The site on CyaY, an iron-sulfur cluster assembly protein from Actinobacillus pleuropneumoniae serotype 5b, poses a problem of mixed chemistry. It lies largely on a face of beta strands, where nonpolar side chains sit among amides and charged groups. A binder, here a helical minibinder of 89 residues, has to cover the greasy parts without leaving the polar ones cut off from water and unpaired.

Target sequence: MNVAEFHQKVEQVWQQIEEKIDDEALSIDTEIHGAVCTLTFDDESQIIINKQEAMLELWLASKLGGFHFAFRDGEWVTAEGRSFWTHLEEAFARHGEQISF

Starting binder sequence: SKEEAVALAKKLGKELRKFAKKEVKEGAKEASPESAAAADRFAPDYSDQAIKELLKMVAKGEITLSDLERQFEQSRVALKLFIKALNQP

Computed backbone of the complex, before any changes:
């Protein structure tokens, strides 16, 4: 995967998150600035997602902790093979919102 | 030169690790013990990964000192945000 493809795949991640929040009418502020996507919940807690271009990785931090994901076989996964979307759903739940991507 | 770029990447890596330590310590003042422990484990791992990223850029060749400084700043901003998120009550 080259840098341009990485950016396109991450743009798809941003779009999917924004679309789902809008579809579910969740009260979550989404701010995307440069390499960082910030999700702010009603209690002012945050989920932070960062793209790391040189490593071609997504990084996720929340009340559950920090994780990083590489794009493998069409999926964003940890070294253990766990999906970014599964981790994000768990993080949403920890922050008080039920969602399924 | 390549030697100069490696030396700068190592210097910036050390600075990033110092910054991470400082941010974890500041965040711990207002965090639960569990949150502070999570941030204390995470910050060194993030810093080590960012240092590897800097060295990988140098190994690619055709990298400017400005590129290294830009990557360092991006890593620093992300690390500050991550530590803030991990220290949430």

Nothing here is measured in a lab: every structure and every outcome is a computed prediction. Each mutant is compared with the baseline, the best design up to that point.

Leucine in place of Gln49, in the binder's second helix, produces predicted binding about equivalent to that of the starting design. The glutamine rests against target Met55 and Trp59. Leucine could plausibly suit those nonpolar neighbours, but the mutant cannot be placed reliably on the target, so its contacts are unknown. The baseline stays as it is.

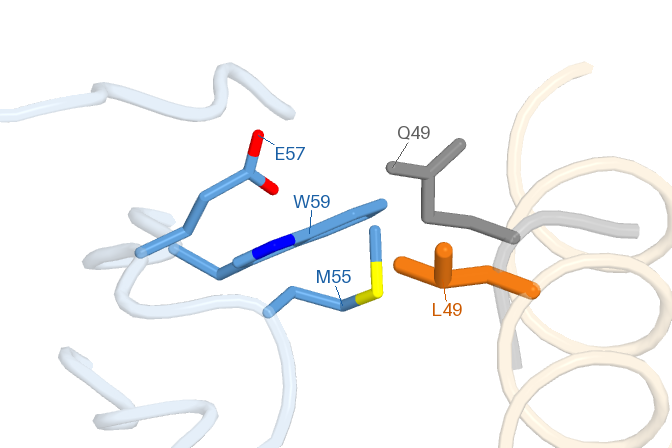
Leucine (orange) in place of binder Gln49 (gray), with target Met55, Glu57 and Trp59 in blue. Dashes in these pictures mark polar contacts in a single prediction; the text goes by what most predictions agree on, which may be fewer bonds.

Threonine in place of Phe42, in the same helix, renders the modelled binder neither noticeably more nor less sticky toward the target. The phenylalanine ring lies against target Trp59 and Gly66. Threonine is smaller and more polar, but the mutant's binding position is uncertain, and no contacts explain why losing the ring matters so little here. Phe42 stays.

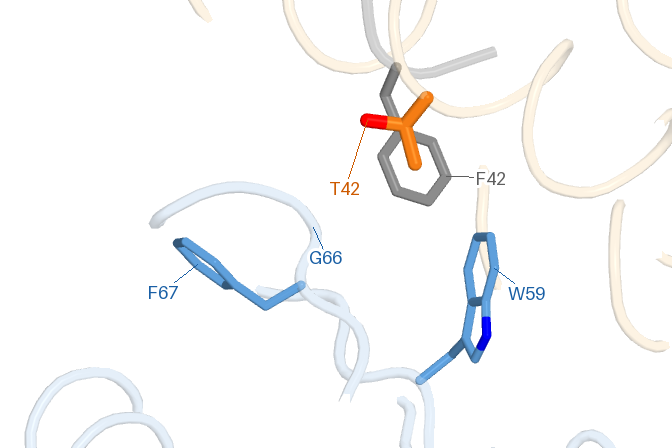
Threonine in place of binder Phe42, with target Trp59, Gly66 and Phe67.

Per the model, methionine in place of Phe82, in the binder's third helix, probably boosts affinity by a large margin. The phenylalanine touches target Ile48, Asn50, Trp59 and Ala61 on the strands, and methionine keeps all of these but Trp59. With no new partner to account for the gain, a likely reading is that a slim, flexible chain fits this surface better than a rigid ring. Met82 enters the baseline.

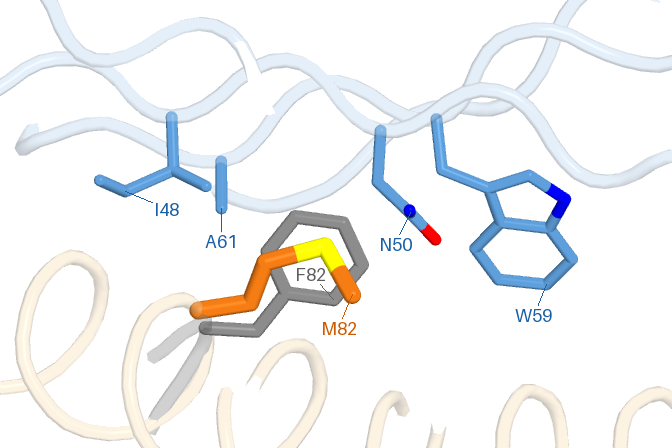
Methionine in place of binder Phe82, with target Ile48, Asn50, Trp59 and Ala61.

With threonine in place of Ala50, in the binder's second helix, predicted recognition of the target is greatly improved over the baseline. Alanine only grazes target Gln52, whereas threonine hydrogen bonds to it. The third helix gains contacts too: binder Ser75 hydrogen bonds to the same Gln52, while target Glu53 takes a salt bridge from binder Arg70 and a hydrogen bond from binder Gln71. One small polar side chain may thus help seat both helices on this polar patch. Thr50 is carried forward with Met82.

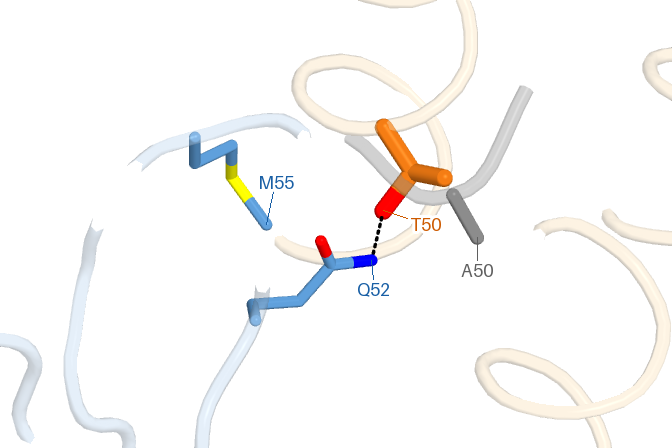
Threonine in place of binder Ala50, with target Gln52 and Met55.

Tryptophan in place of Gln88, in the binder's terminal loop, produces far looser predicted binding than the baseline. The glutamine nestles against target Ser45, Gln46 and Lys63 and hydrogen bonds to the backbone of Gln46. The mutant has no dependable placement, so it is only an inference that the bulky indole cannot reproduce the amide's fit and bond. Gln88 stays.

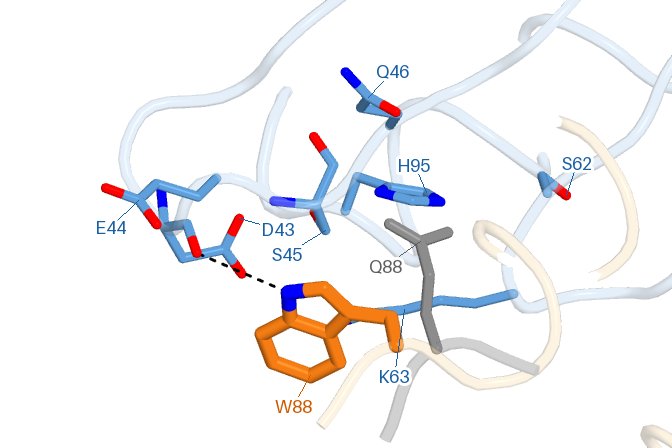
Tryptophan in place of binder Gln88, with target residues including Ser45, Gln46, Lys63 and His95.

Leucine in place of Ala78, in the third helix, leaves the binder much less sticky toward the target in the prediction. The alanine methyl sits against target Asn50, and the model offers no trustworthy arrangement for the mutant. The helix may pass too close to the strand here to admit a larger side chain, especially a nonpolar one facing an amide. Ala78 stays.

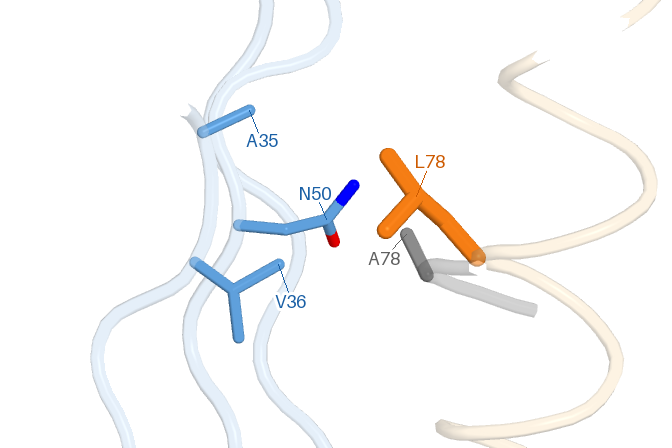
Leucine in place of binder Ala78, with target Ala35, Val36 and Asn50.

According to the model, arginine in place of Tyr46, in the binder's second helix, probably lowers affinity. The tyrosine hydrogen bonds to target Asn50 and lies against it, Gln52, Met55 and Trp59. Arginine keeps Met55 and Trp59 but trades the amides for a salt bridge with target Glu57 and a hydrogen bond to target His68. Elsewhere, binder Phe42 loses target Trp59, binder Ser75 loses target Gln52 and binder Met82 loses target Asn50, although binder Gln71 and Met82 pick up some packing. The new polar pairs apparently do not repay the loss of a ring that serves polar and nonpolar neighbours at once. Tyr46 stays.

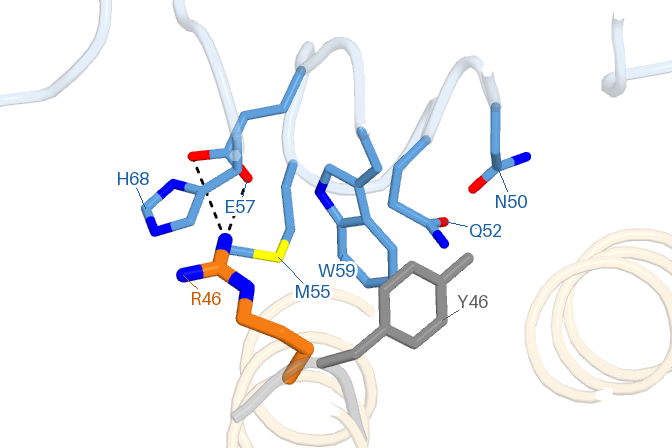
Arginine in place of binder Tyr46, with target Asn50, Gln52, Met55, Glu57, Trp59 and His68.

In the mutant with valine in place of binder Phe42, computed recognition of the target is far poorer than in the baseline. Valine still meets target Gly66 but no longer reaches Trp59. Binder Gln49 comes off target Met55, binder Glu53 comes off target Ala54, and the bond from binder Ser75 to target Gln52 goes, while binder Gln71 gains contact with target Ala54. The ring seems to brace this version of the interface. Since threonine makes little difference in the starting design, the ring's value may depend on the rest of the binder being well seated. Phe42 stays.

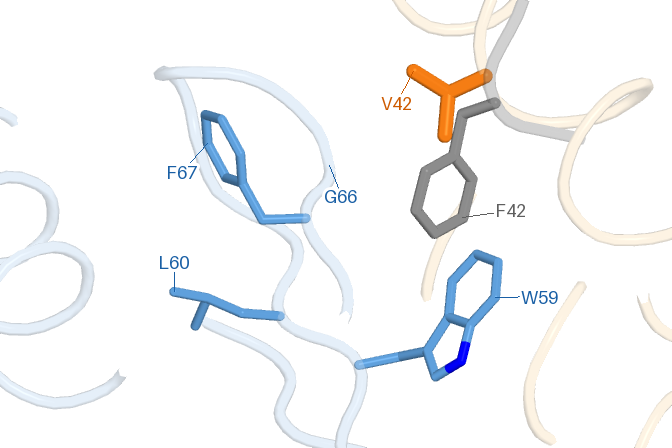
Valine in place of binder Phe42, with target Trp59, Leu60, Gly66 and Phe67.

Glutamate in place of Asp45, in the binder's second helix, gives much looser modelled binding than the baseline. Aspartate only brushes target Trp59 and His68, while the longer glutamate leans on Trp59 and hydrogen bonds to His68. However, binder Tyr46 loses its packing against target Gln52, binder Ser75 loses its bond to that residue, and binder Arg70 loses its salt bridge with target Glu53. The local gain may come at the price of drawing the binder off the polar patch. The mutation is dropped.

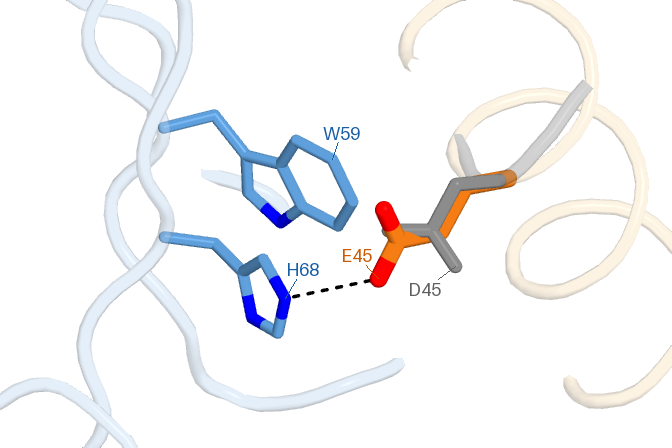
Glutamate in place of binder Asp45, with target Trp59 and His68.

Tyrosine in place of Pro89, the binder's last residue, is predicted to render it far less sticky toward the target. The proline hydrogen bonds through its backbone to target Lys63. Tyrosine spreads over target Ser45, Ser62, Lys63 and His95 and bonds to the backbone of target Gln46, but the whole binder shifts. Binder Phe42 now meets target His68 and binder Pro44 meets target Met55, while binder Tyr46 loses its bond to target Asn50 and its packing against Gln52 and Trp59. Accommodating a large ring at the tip seems to cost more valuable contacts at the centre. Pro89 stays.

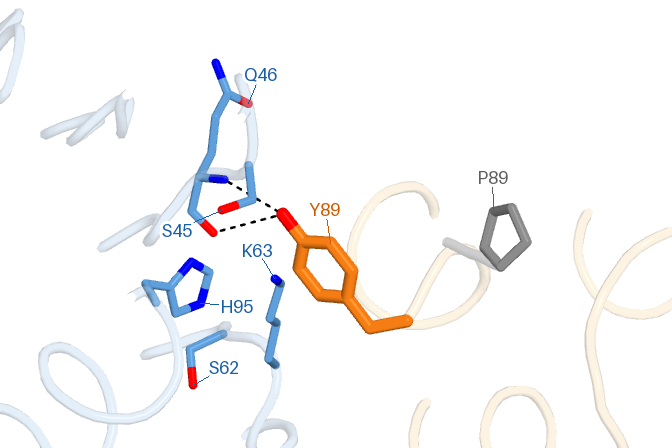
Tyrosine in place of binder Pro89, with the old binder laid onto the new pose, beside target Ser45, Gln46, Ser62, Lys63 and His95.

Per the model, lysine in place of binder Asp45 probably raises affinity. Where aspartate hardly reaches target Trp59 and His68, lysine lies against Trp59, and the only loss elsewhere is the contact of binder Ala85 with target Ile48. Glutamate also reaches Trp59, so length alone is an unlikely explanation. A positive charge may be better suited to the electron-rich indole and to this acidic target, and lysine leaves the contacts with the polar patch intact. Lys45 joins Thr50 and Met82 in the baseline.

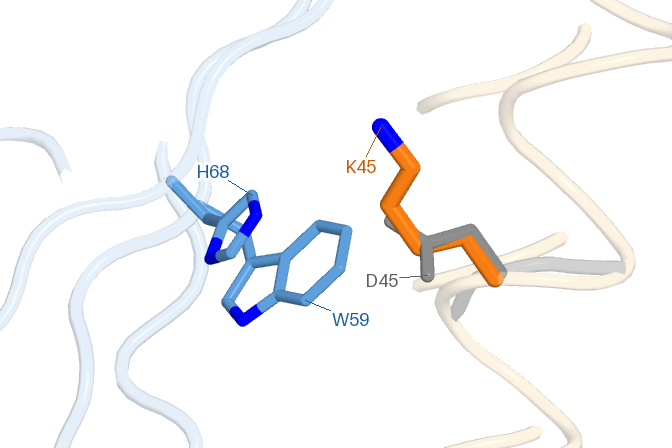
Lysine in place of binder Asp45, with target Trp59 and His68.

With glutamate in place of binder Gln88, predicted recognition falls far below that of the baseline. The mutant cannot be positioned with confidence, so there are no new contacts to set against those of glutamine with target Ser45, Gln46 and Lys63. Glutamate has nearly the same shape, but it carries a charge and lacks the amide's hydrogen bond donor. Together with the tryptophan result, this suggests that the backbone of target Gln46 needs a slim, neutral donor. Gln88 stays.

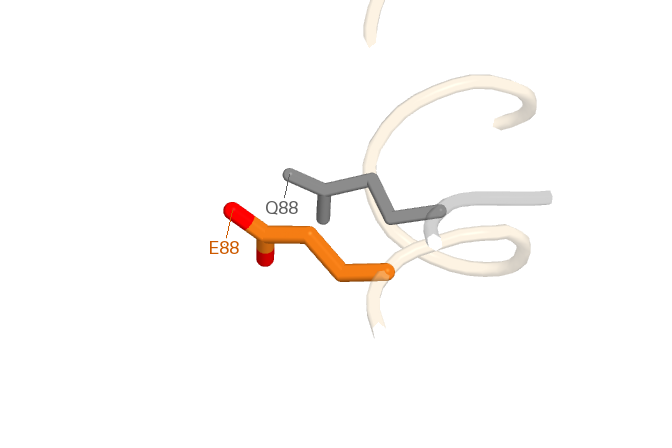
Glutamate in place of binder Gln88, with the old binder laid onto the new pose and no target residue near enough to be drawn.

Leucine in place of binder Gln49, now made in the current baseline, produces roughly equivalent predicted binding. Here glutamine touches only target Met55, and leucine touches both Met55 and Trp59. The added nonpolar contact brings no clear benefit, which agrees with the neutral result in the starting design. Gln49 stays.

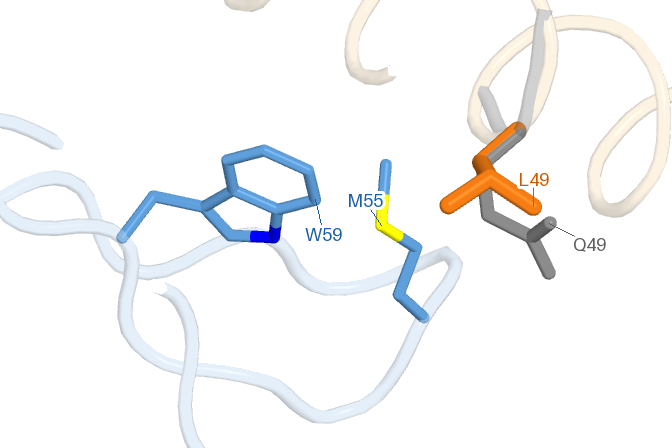
Leucine in place of binder Gln49, with target Met55 and Trp59.

Alanine in place of the binder's own Glu53, in the second helix, leaves it about as sticky as the baseline in the model. Both side chains sit against target Ala54 and Met55, which suggests that the carboxylate adds little. The changes elsewhere may cancel: binder Gln49 gains target Trp59 and binder Asp67 is no longer close to the like charge of target Glu53, but binder Tyr46 loses its packing against target Gln52. The mutation is not kept.

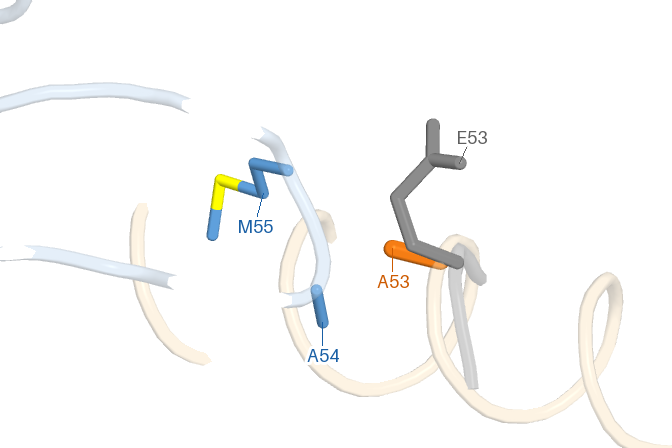
Alanine in place of binder Glu53, with target Ala54 and Met55.

The best design of the series carries lysine in place of Asp45, threonine in place of Ala50 and methionine in place of Phe82. Its predicted binding is far better than that of the starting design, and its interface is modelled with confidence.

Final binder sequence: SKEEAVALAKKLGKELRKFAKKEVKEGAKEASPESAAAADRFAPKYSDQTIKELLKMVAKGEITLSDLERQFEQSRVALKLMIKALNQP

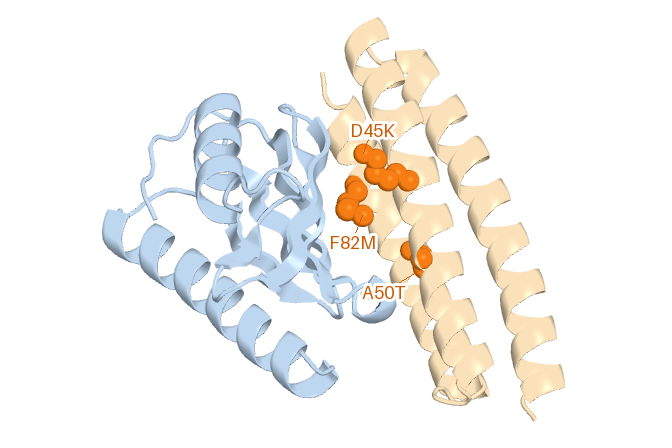
The whole final complex, with the target in pale blue, the binder in pale orange and binder Lys45, Thr50 and Met82 as orange spheres.

Against this target, the predictions favor well-fitted nonpolar cover on the strands beside a connected set of polar bonds. Binder position 82 does better with a flexible methionine than with phenylalanine over target Ile48, Asn50 and Ala61, and position 78 does better with a small alanine than with leucine. Around target Trp59, the favored binder residues are aromatic at 42 and 46, with lysine rather than an acid at 45. Target Gln52 takes hydrogen bonds from the hydroxyl-bearing binder residues Tyr46, Thr50 and Ser75, and target Glu53 pairs with binder Arg70 and Gln71. At the binder's tail, the predictions favor a neutral amide at 88 followed by proline, while positions 49 and 53 tolerate the replacements tried.

The changes to avoid are added bulk at binder positions 78, 88 and 89, a negative charge at 45 or 88, and loss of the rings at 42 and 46 from a well-seated interface. A new local contact is a poor bargain in these predictions when it comes with a weaker hold on target Asn50, Gln52 or Trp59.